User: What is the target, and where does the binder sit on it? I am starting from a 63-residue minibinder.

Target: MKKIDEIPDTDPDNLSIADSLSFDFTEEEIEGYKVLCPRGSVNNATVKFMKNRLYDLSCENGCKLIMSMKEVDSIDSVGLGTLISAHKKCNDCGGKIVFSDLNPMILRNMKMLCMDRYLNMTQDIQSAQELFD

Starting binder: SEAERRRRDFLRFVAVMEYFIRNYYGDEEVAERKLREFREIVRRLRGNLEALRETMREFVEGR

Computed backbone of the complex, before any changes:
Amino acid sequence: MKKIDEIPDTDPDNLSIADSLSFDFTEEEIEGYKVLCPRGSVNNATVKFMKNRLYDLSCENGCKLIMSMKEVDSIDSVGLGTLISAHKKCNDCGGKIVFSDLNPMILRNMKMLCMDRYLNMTQDIQSAQELFD
Amino acid sequence: SEAERRRRDFLRFVAVMEYFIRNYYGDEEVAERKLREFREIVRRLRGNLEALRETMREFVEGR
């Protein structure tokens, strides 16, 4: 069976050094919402630059998070699993995280995995703000 | 081929769920137990992505 041996693990990929050097993660507070803006590829090499802060925010009681995916070029299994974890952490703490501005390739991949049925996804930040009402 | 694409999608789904489980549960013993439960489901459903997608809701929503 090819289950676990073919799944990417913690093995560092030296080809992803460029991804690490170009990855950025910023945050901005807007009217009681925290807007999170990763830039670049969200993958095994880059998730460490945002995961601790993302999870800290997701565990705050009643968190109101919007992650704008507008500048996210690609996402792998590690990145997707990280987003699911943030989603569940927010829900467990009585809050919510909404993902906005997904490019068509990422959106298609999420729909194939049925993640659009579990994650809160909107076209843009304005629509995301409406989900907190 | 269609069969190759389905197999790739299945493996990708498994990888996503395993990373979620490893990173969500802080206690190593709990995470390992949840991983064993998930792997048993994967083994039973072997390649049936639609059925596996239905069980994803239970893990993500905490059922």

Model: The target is a stage II sporulation protein from Desulfovibrionaceae, or possibly one domain of it. Its site is mostly helical, with nonpolar residues such as L80, I84 and L113 alongside charged ones such as K51, K88 and D92. Every structure and binding effect here is computed, not measured.

User: Binder loop residue G62 only grazes target K88. Does the G62W mutant bind more tightly than the start?

Model: No, it is predicted to bind less tightly. No reliable bound arrangement emerges, so contacts cannot explain the loss. The start remains the working design.

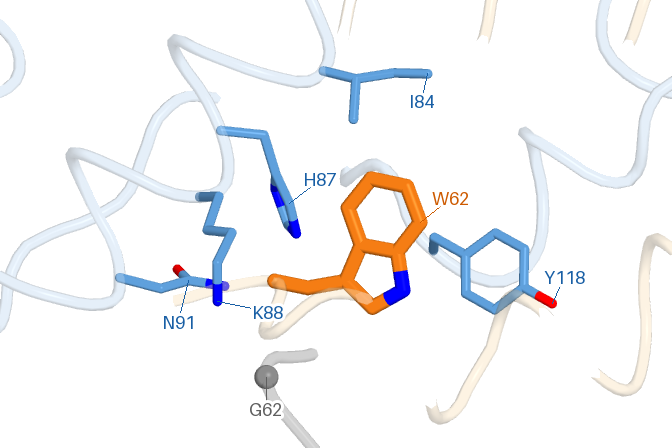
G62W overlaid on the earlier pose, with the old residue gray, the new one orange and target residues, including H87 and K88, blue. The close-ups each come from a single predicted structure, whose polar contacts are dashed; the discussion ignores those that don't recur across predictions.

User: M56, in binder helix 3, rests against target Y118. Does M56R make a better or a worse binder?

Model: A worse one, by prediction. Its placement is uncertain, but a charge may be unwelcome where methionine makes a nonpolar contact.

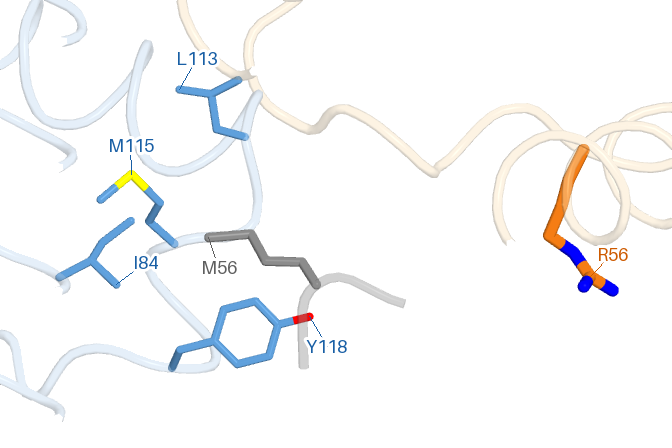
M56R overlaid on the earlier pose, near target L113, M115 and Y118.

User: Binder loop residue V60 touches target I84 and Y118, with a backbone hydrogen bond to K88. How does V60D compare?

Model: It is expected to bind worse. There is no dependable pose, though aspartate is plausibly a poor partner for those hydrophobic side chains.

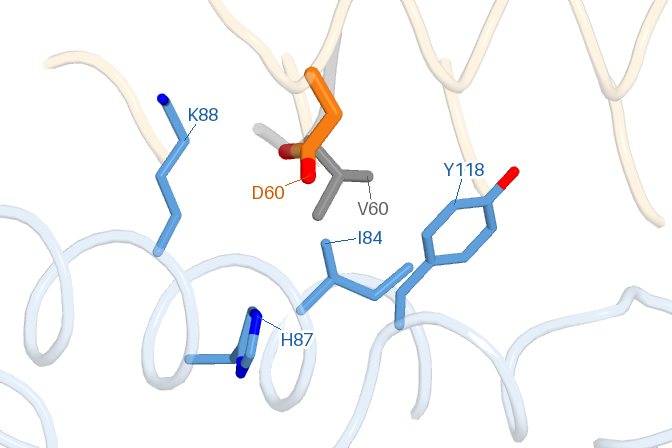
V60D overlaid on the earlier pose, near target I84, K88 and Y118.

User: V16, in binder helix 1, meets target S77 and L80. Does the binder attach better after V16F?

Model: No, it is predicted to attach less well. The mutant cannot be placed with confidence; the ring may be too large for this spot.

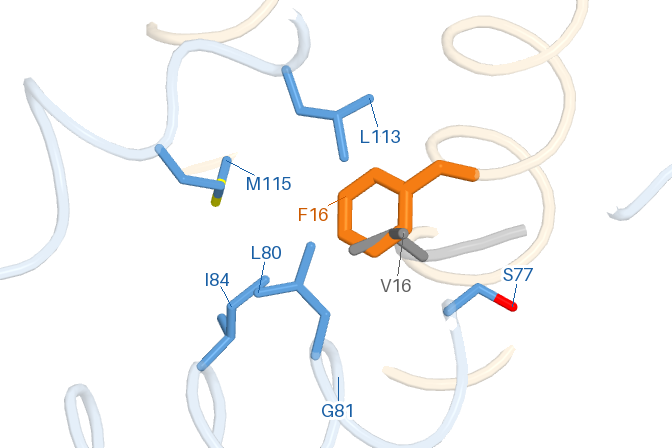
V16F with target S77, L80, I84 and L113.

User: F20, in binder helix 1, lies across target G81, I84, S85 and K88. Would I regret ordering F20Q?

Model: Probably, as predicted binding gets worse. How it would sit is unclear, but glutamine likely cannot replace the ring's broad packing surface.

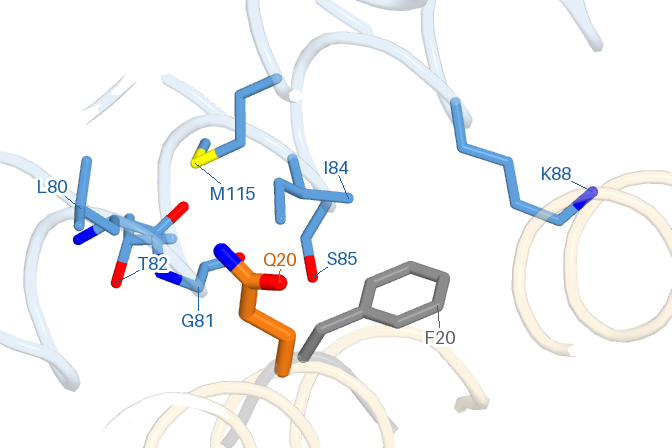
F20Q overlaid on the earlier pose, near target G81, I84, S85 and K88.

User: R12, in binder helix 1, hydrogen-bonds to the backbone of target I75. Does R12F bind more tightly?

Model: Yes, far more tightly in the prediction. Phenylalanine settles against target D76, S77 and L80, and covering that surface seems worth more than the hydrogen bond. R12F joins the working design.

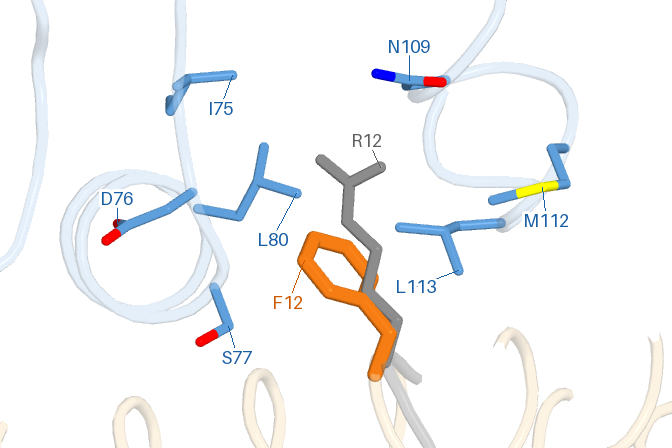
R12F with target I75, D76, S77 and L80.

User: Y19, in binder helix 1, leans on target V78. Is the Y19S mutant a better or a worse binder?

Model: A far better one, as modelled. Serine still touches target V78 and adds a hydrogen bond to its backbone. The smaller side chain may also let the helix seat more closely. Y19S is carried forward.

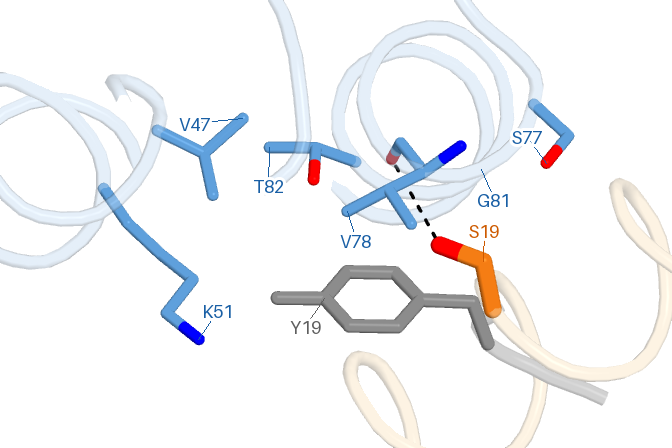
Y19S with target S77, V78 and G81.

User: Binder F20 still covers target G81, I84, S85 and K88. How does F20Y compare with the working design?

Model: Predicted binding is comparable. Tyrosine keeps those contacts except for target G81, suggesting that either aromatic ring serves. The working design retains F20.

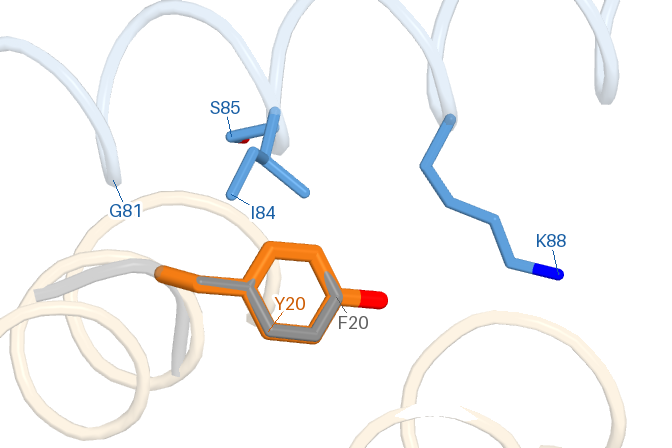
F20Y with target G81, I84, S85 and K88.

User: Binder V16 now touches target S77, L80 and L113. Does V16N help the binder attach?

Model: No, it is expected to attach far less well. Asparagine has the same neighbours, but the binder shifts: its F12 leaves target S77 and L80, and its S19 bonds to the backbone of target S77 instead of V78. A polar group here probably unsettles the surrounding fit.

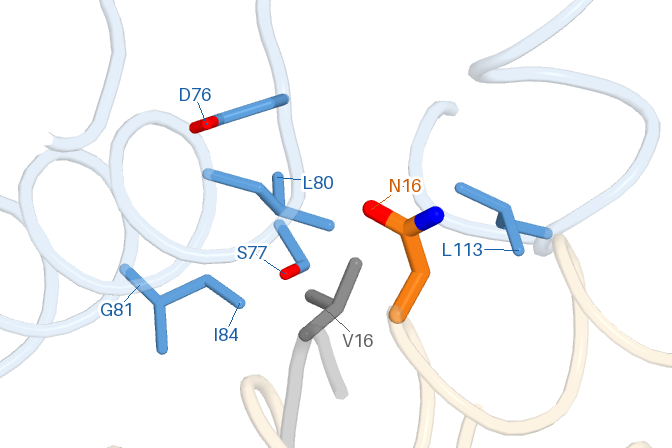
V16N with target S77, L80 and L113.

User: Binder V60 now rests on target I84 and keeps its backbone bond to K88. Is V60E an order I would regret?

Model: Probably, since computed binding gets much worse. Glutamate keeps the backbone bond, hydrogen-bonds to target H87 and touches Y118, but leaves I84. The new bond apparently cannot repay the lost nonpolar packing and the cost of partly burying a charge.

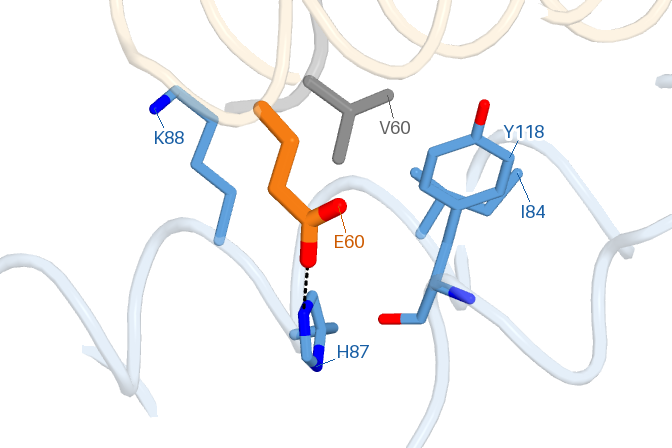
V60E with target I84, H87, K88 and Y118.

User: Y24, in binder helix 1, lies against target K88, K89 and D92, hydrogen-bonds to D92, and makes backbone bonds with S85 and K89. Does Y24R bind more tightly?

Model: No, less tightly by prediction. Arginine forms a salt bridge with target D92 but also presses against the positively charged K88, where repulsion may offset the gain.

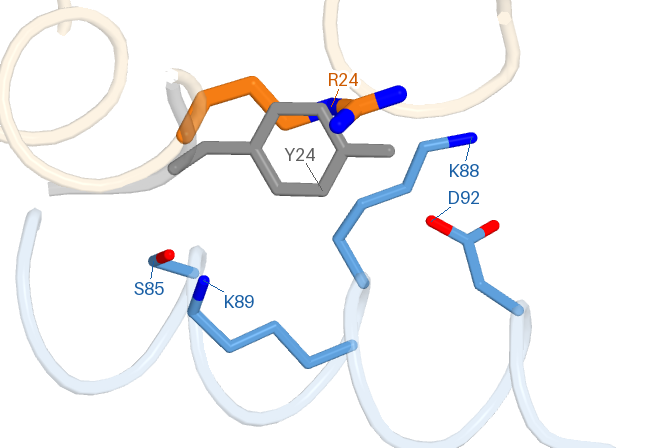
Y24R with target K88, K89 and D92.

User: Does V60Q, replacing the binder valine that touches target I84, give a better or a worse binder?

Model: A worse one, as computed. Glutamine keeps the backbone bond to target K88 and meets Y118 in place of I84. Since it is neutral, charge alone seems not to explain the losses here; nonpolar packing probably matters too.

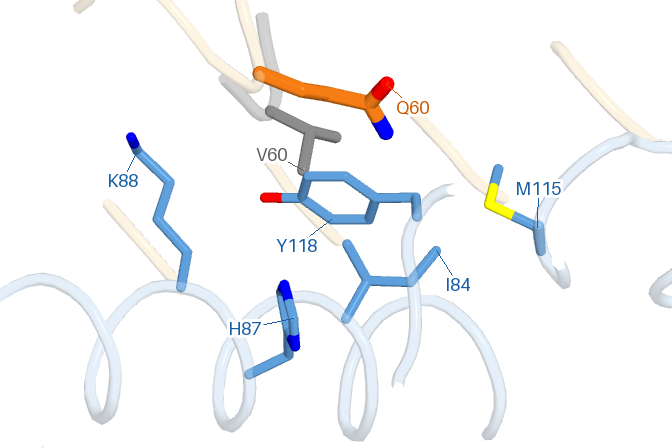
V60Q with target I84, K88 and Y118.

User: Binder Y24 spans target K88, K89 and D92. How does binding compare following Y24E?

Model: It is predicted to be worse. Glutamate hydrogen-bonds to target S85 and touches K88, but sits near the negative D92, and binder V60 loses its backbone bond. This mixed patch seems to hold a repelling neighbour for either charge.

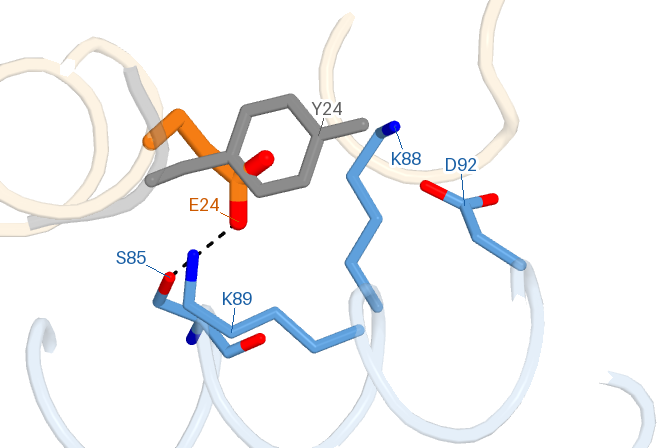
Y24E with target S85, K88 and D92.

User: N23, in binder helix 1, hydrogen-bonds to target K51 and touches Y55. Does the binder attach better with N23Y?

Model: No, modelled attachment is about as before. Tyrosine spreads over target K51, Y55, V78 and T82 without the hydrogen bond, perhaps an even trade. The working design keeps N23.

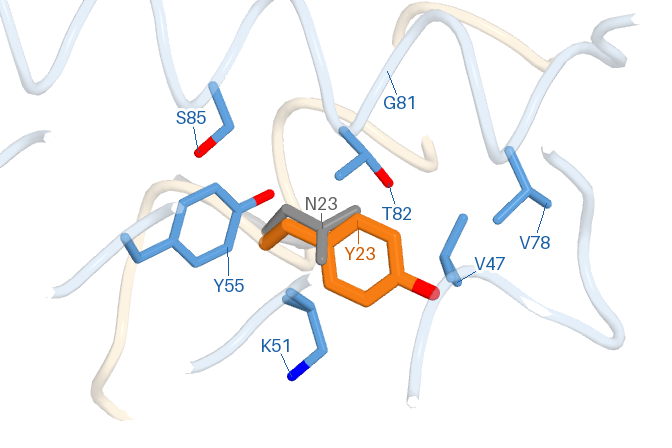
N23Y with target K51, Y55, V78 and T82.

User: Would I regret ordering Y24W, which replaces the binder tyrosine bonded to target D92?

Model: Probably, because predicted binding falls sharply. Tryptophan touches target K88 and K89 but makes none of the tyrosine's hydrogen bonds, and binder S19 loses its packing against target V78. An aromatic ring alone appears insufficient.

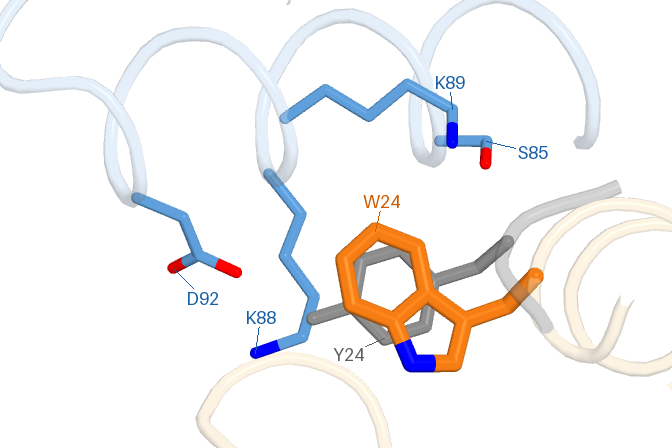
Y24W with target S85, K88, K89 and D92.

User: Binder F12 currently contacts target S77, L80, M112 and L113. Does F12N bind more tightly?

Model: No, it is expected to bind far less tightly. Asparagine only brushes target S77, presumably leaving the hydrophobic patch uncovered.

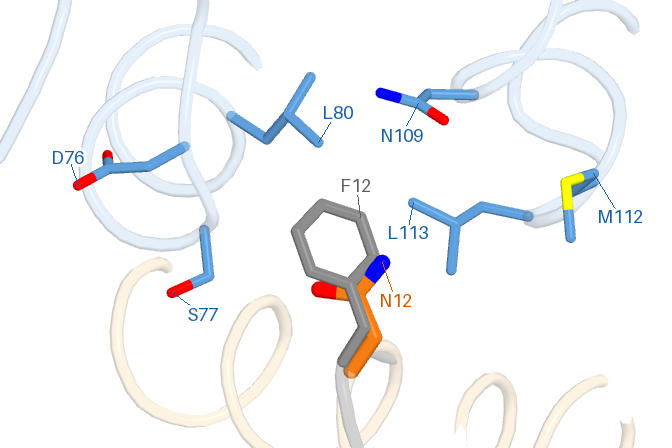
F12N with target S77, L80, M112 and L113.

User: F13, in binder helix 1, sits against target L113. Does F13G make the binder better or worse?

Model: Better, according to the prediction. Glycine hardly reaches target L113, but binder R53 and M56 now pack against that leucine, and binder L49 meets target M112, although M56 leaves target M115. Removing the ring may give helix 3 room to approach. F13G enters the working design.

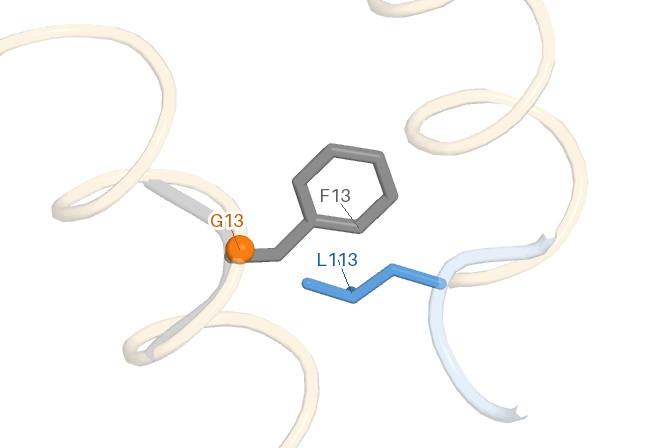
F13G with target L113.

User: Binder V16 still lies among target S77, L80 and L113. How does V16S compare?

Model: Computed binding is far worse. Serine retains only target L113, and the pose moves. Binder S19 gains hydrogen bonds to the target backbone, but binder F12 again loses target S77 and L80. Serine is probably too small and polar to stand in for valine.

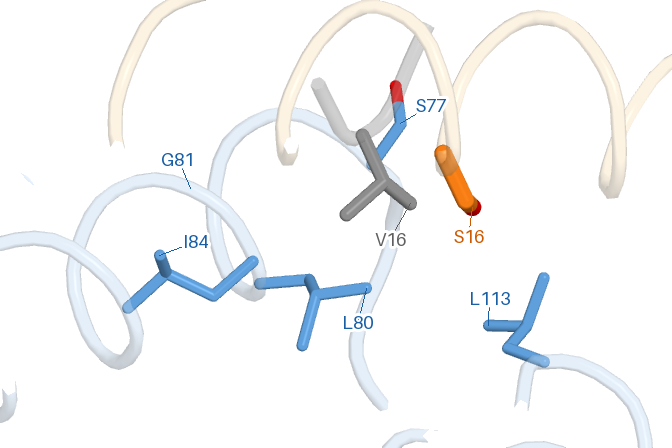
V16S with target S77, L80 and L113.

User: Which design ranks best overall?

Model: R12F/Y19S/F13G, which is predicted to bind far better than the start and has a confidently modelled interface.

Its sequence: SEAERRRRDFLFGVAVMESFIRNYYGDEEVAERKLREFREIVRRLRGNLEALRETMREFVEGR

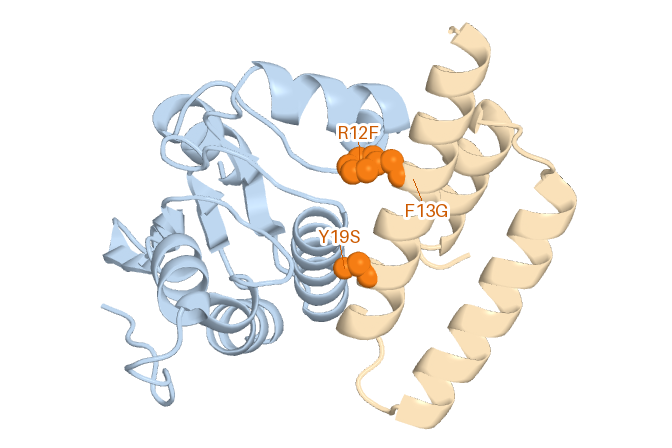
The whole complex, with the target pale blue, the binder pale orange and R12F/Y19S/F13G as orange spheres.

User: What does this target want from a binder?

Model: The predictions favor nonpolar cover over target L80, I84 and L113. On the binder, that means phenylalanine at 12, compact valines at 16 and 60, and phenylalanine or tyrosine at 20. They also favor small residues nearby: serine at 19, bonding to the backbone of target V78, and glycine at 13, which seems to make room for helix 3. Tyrosine at 24 suits target K88, K89 and D92 by combining packing with hydrogen bonds, while binder position 23 accepts asparagine or tyrosine.

The predictions argue against polar replacements at binder positions 12, 16 and 60, a bulky ring at 16 or 62, glutamine at 20, arginine at 56, and either a charge or tryptophan at 24.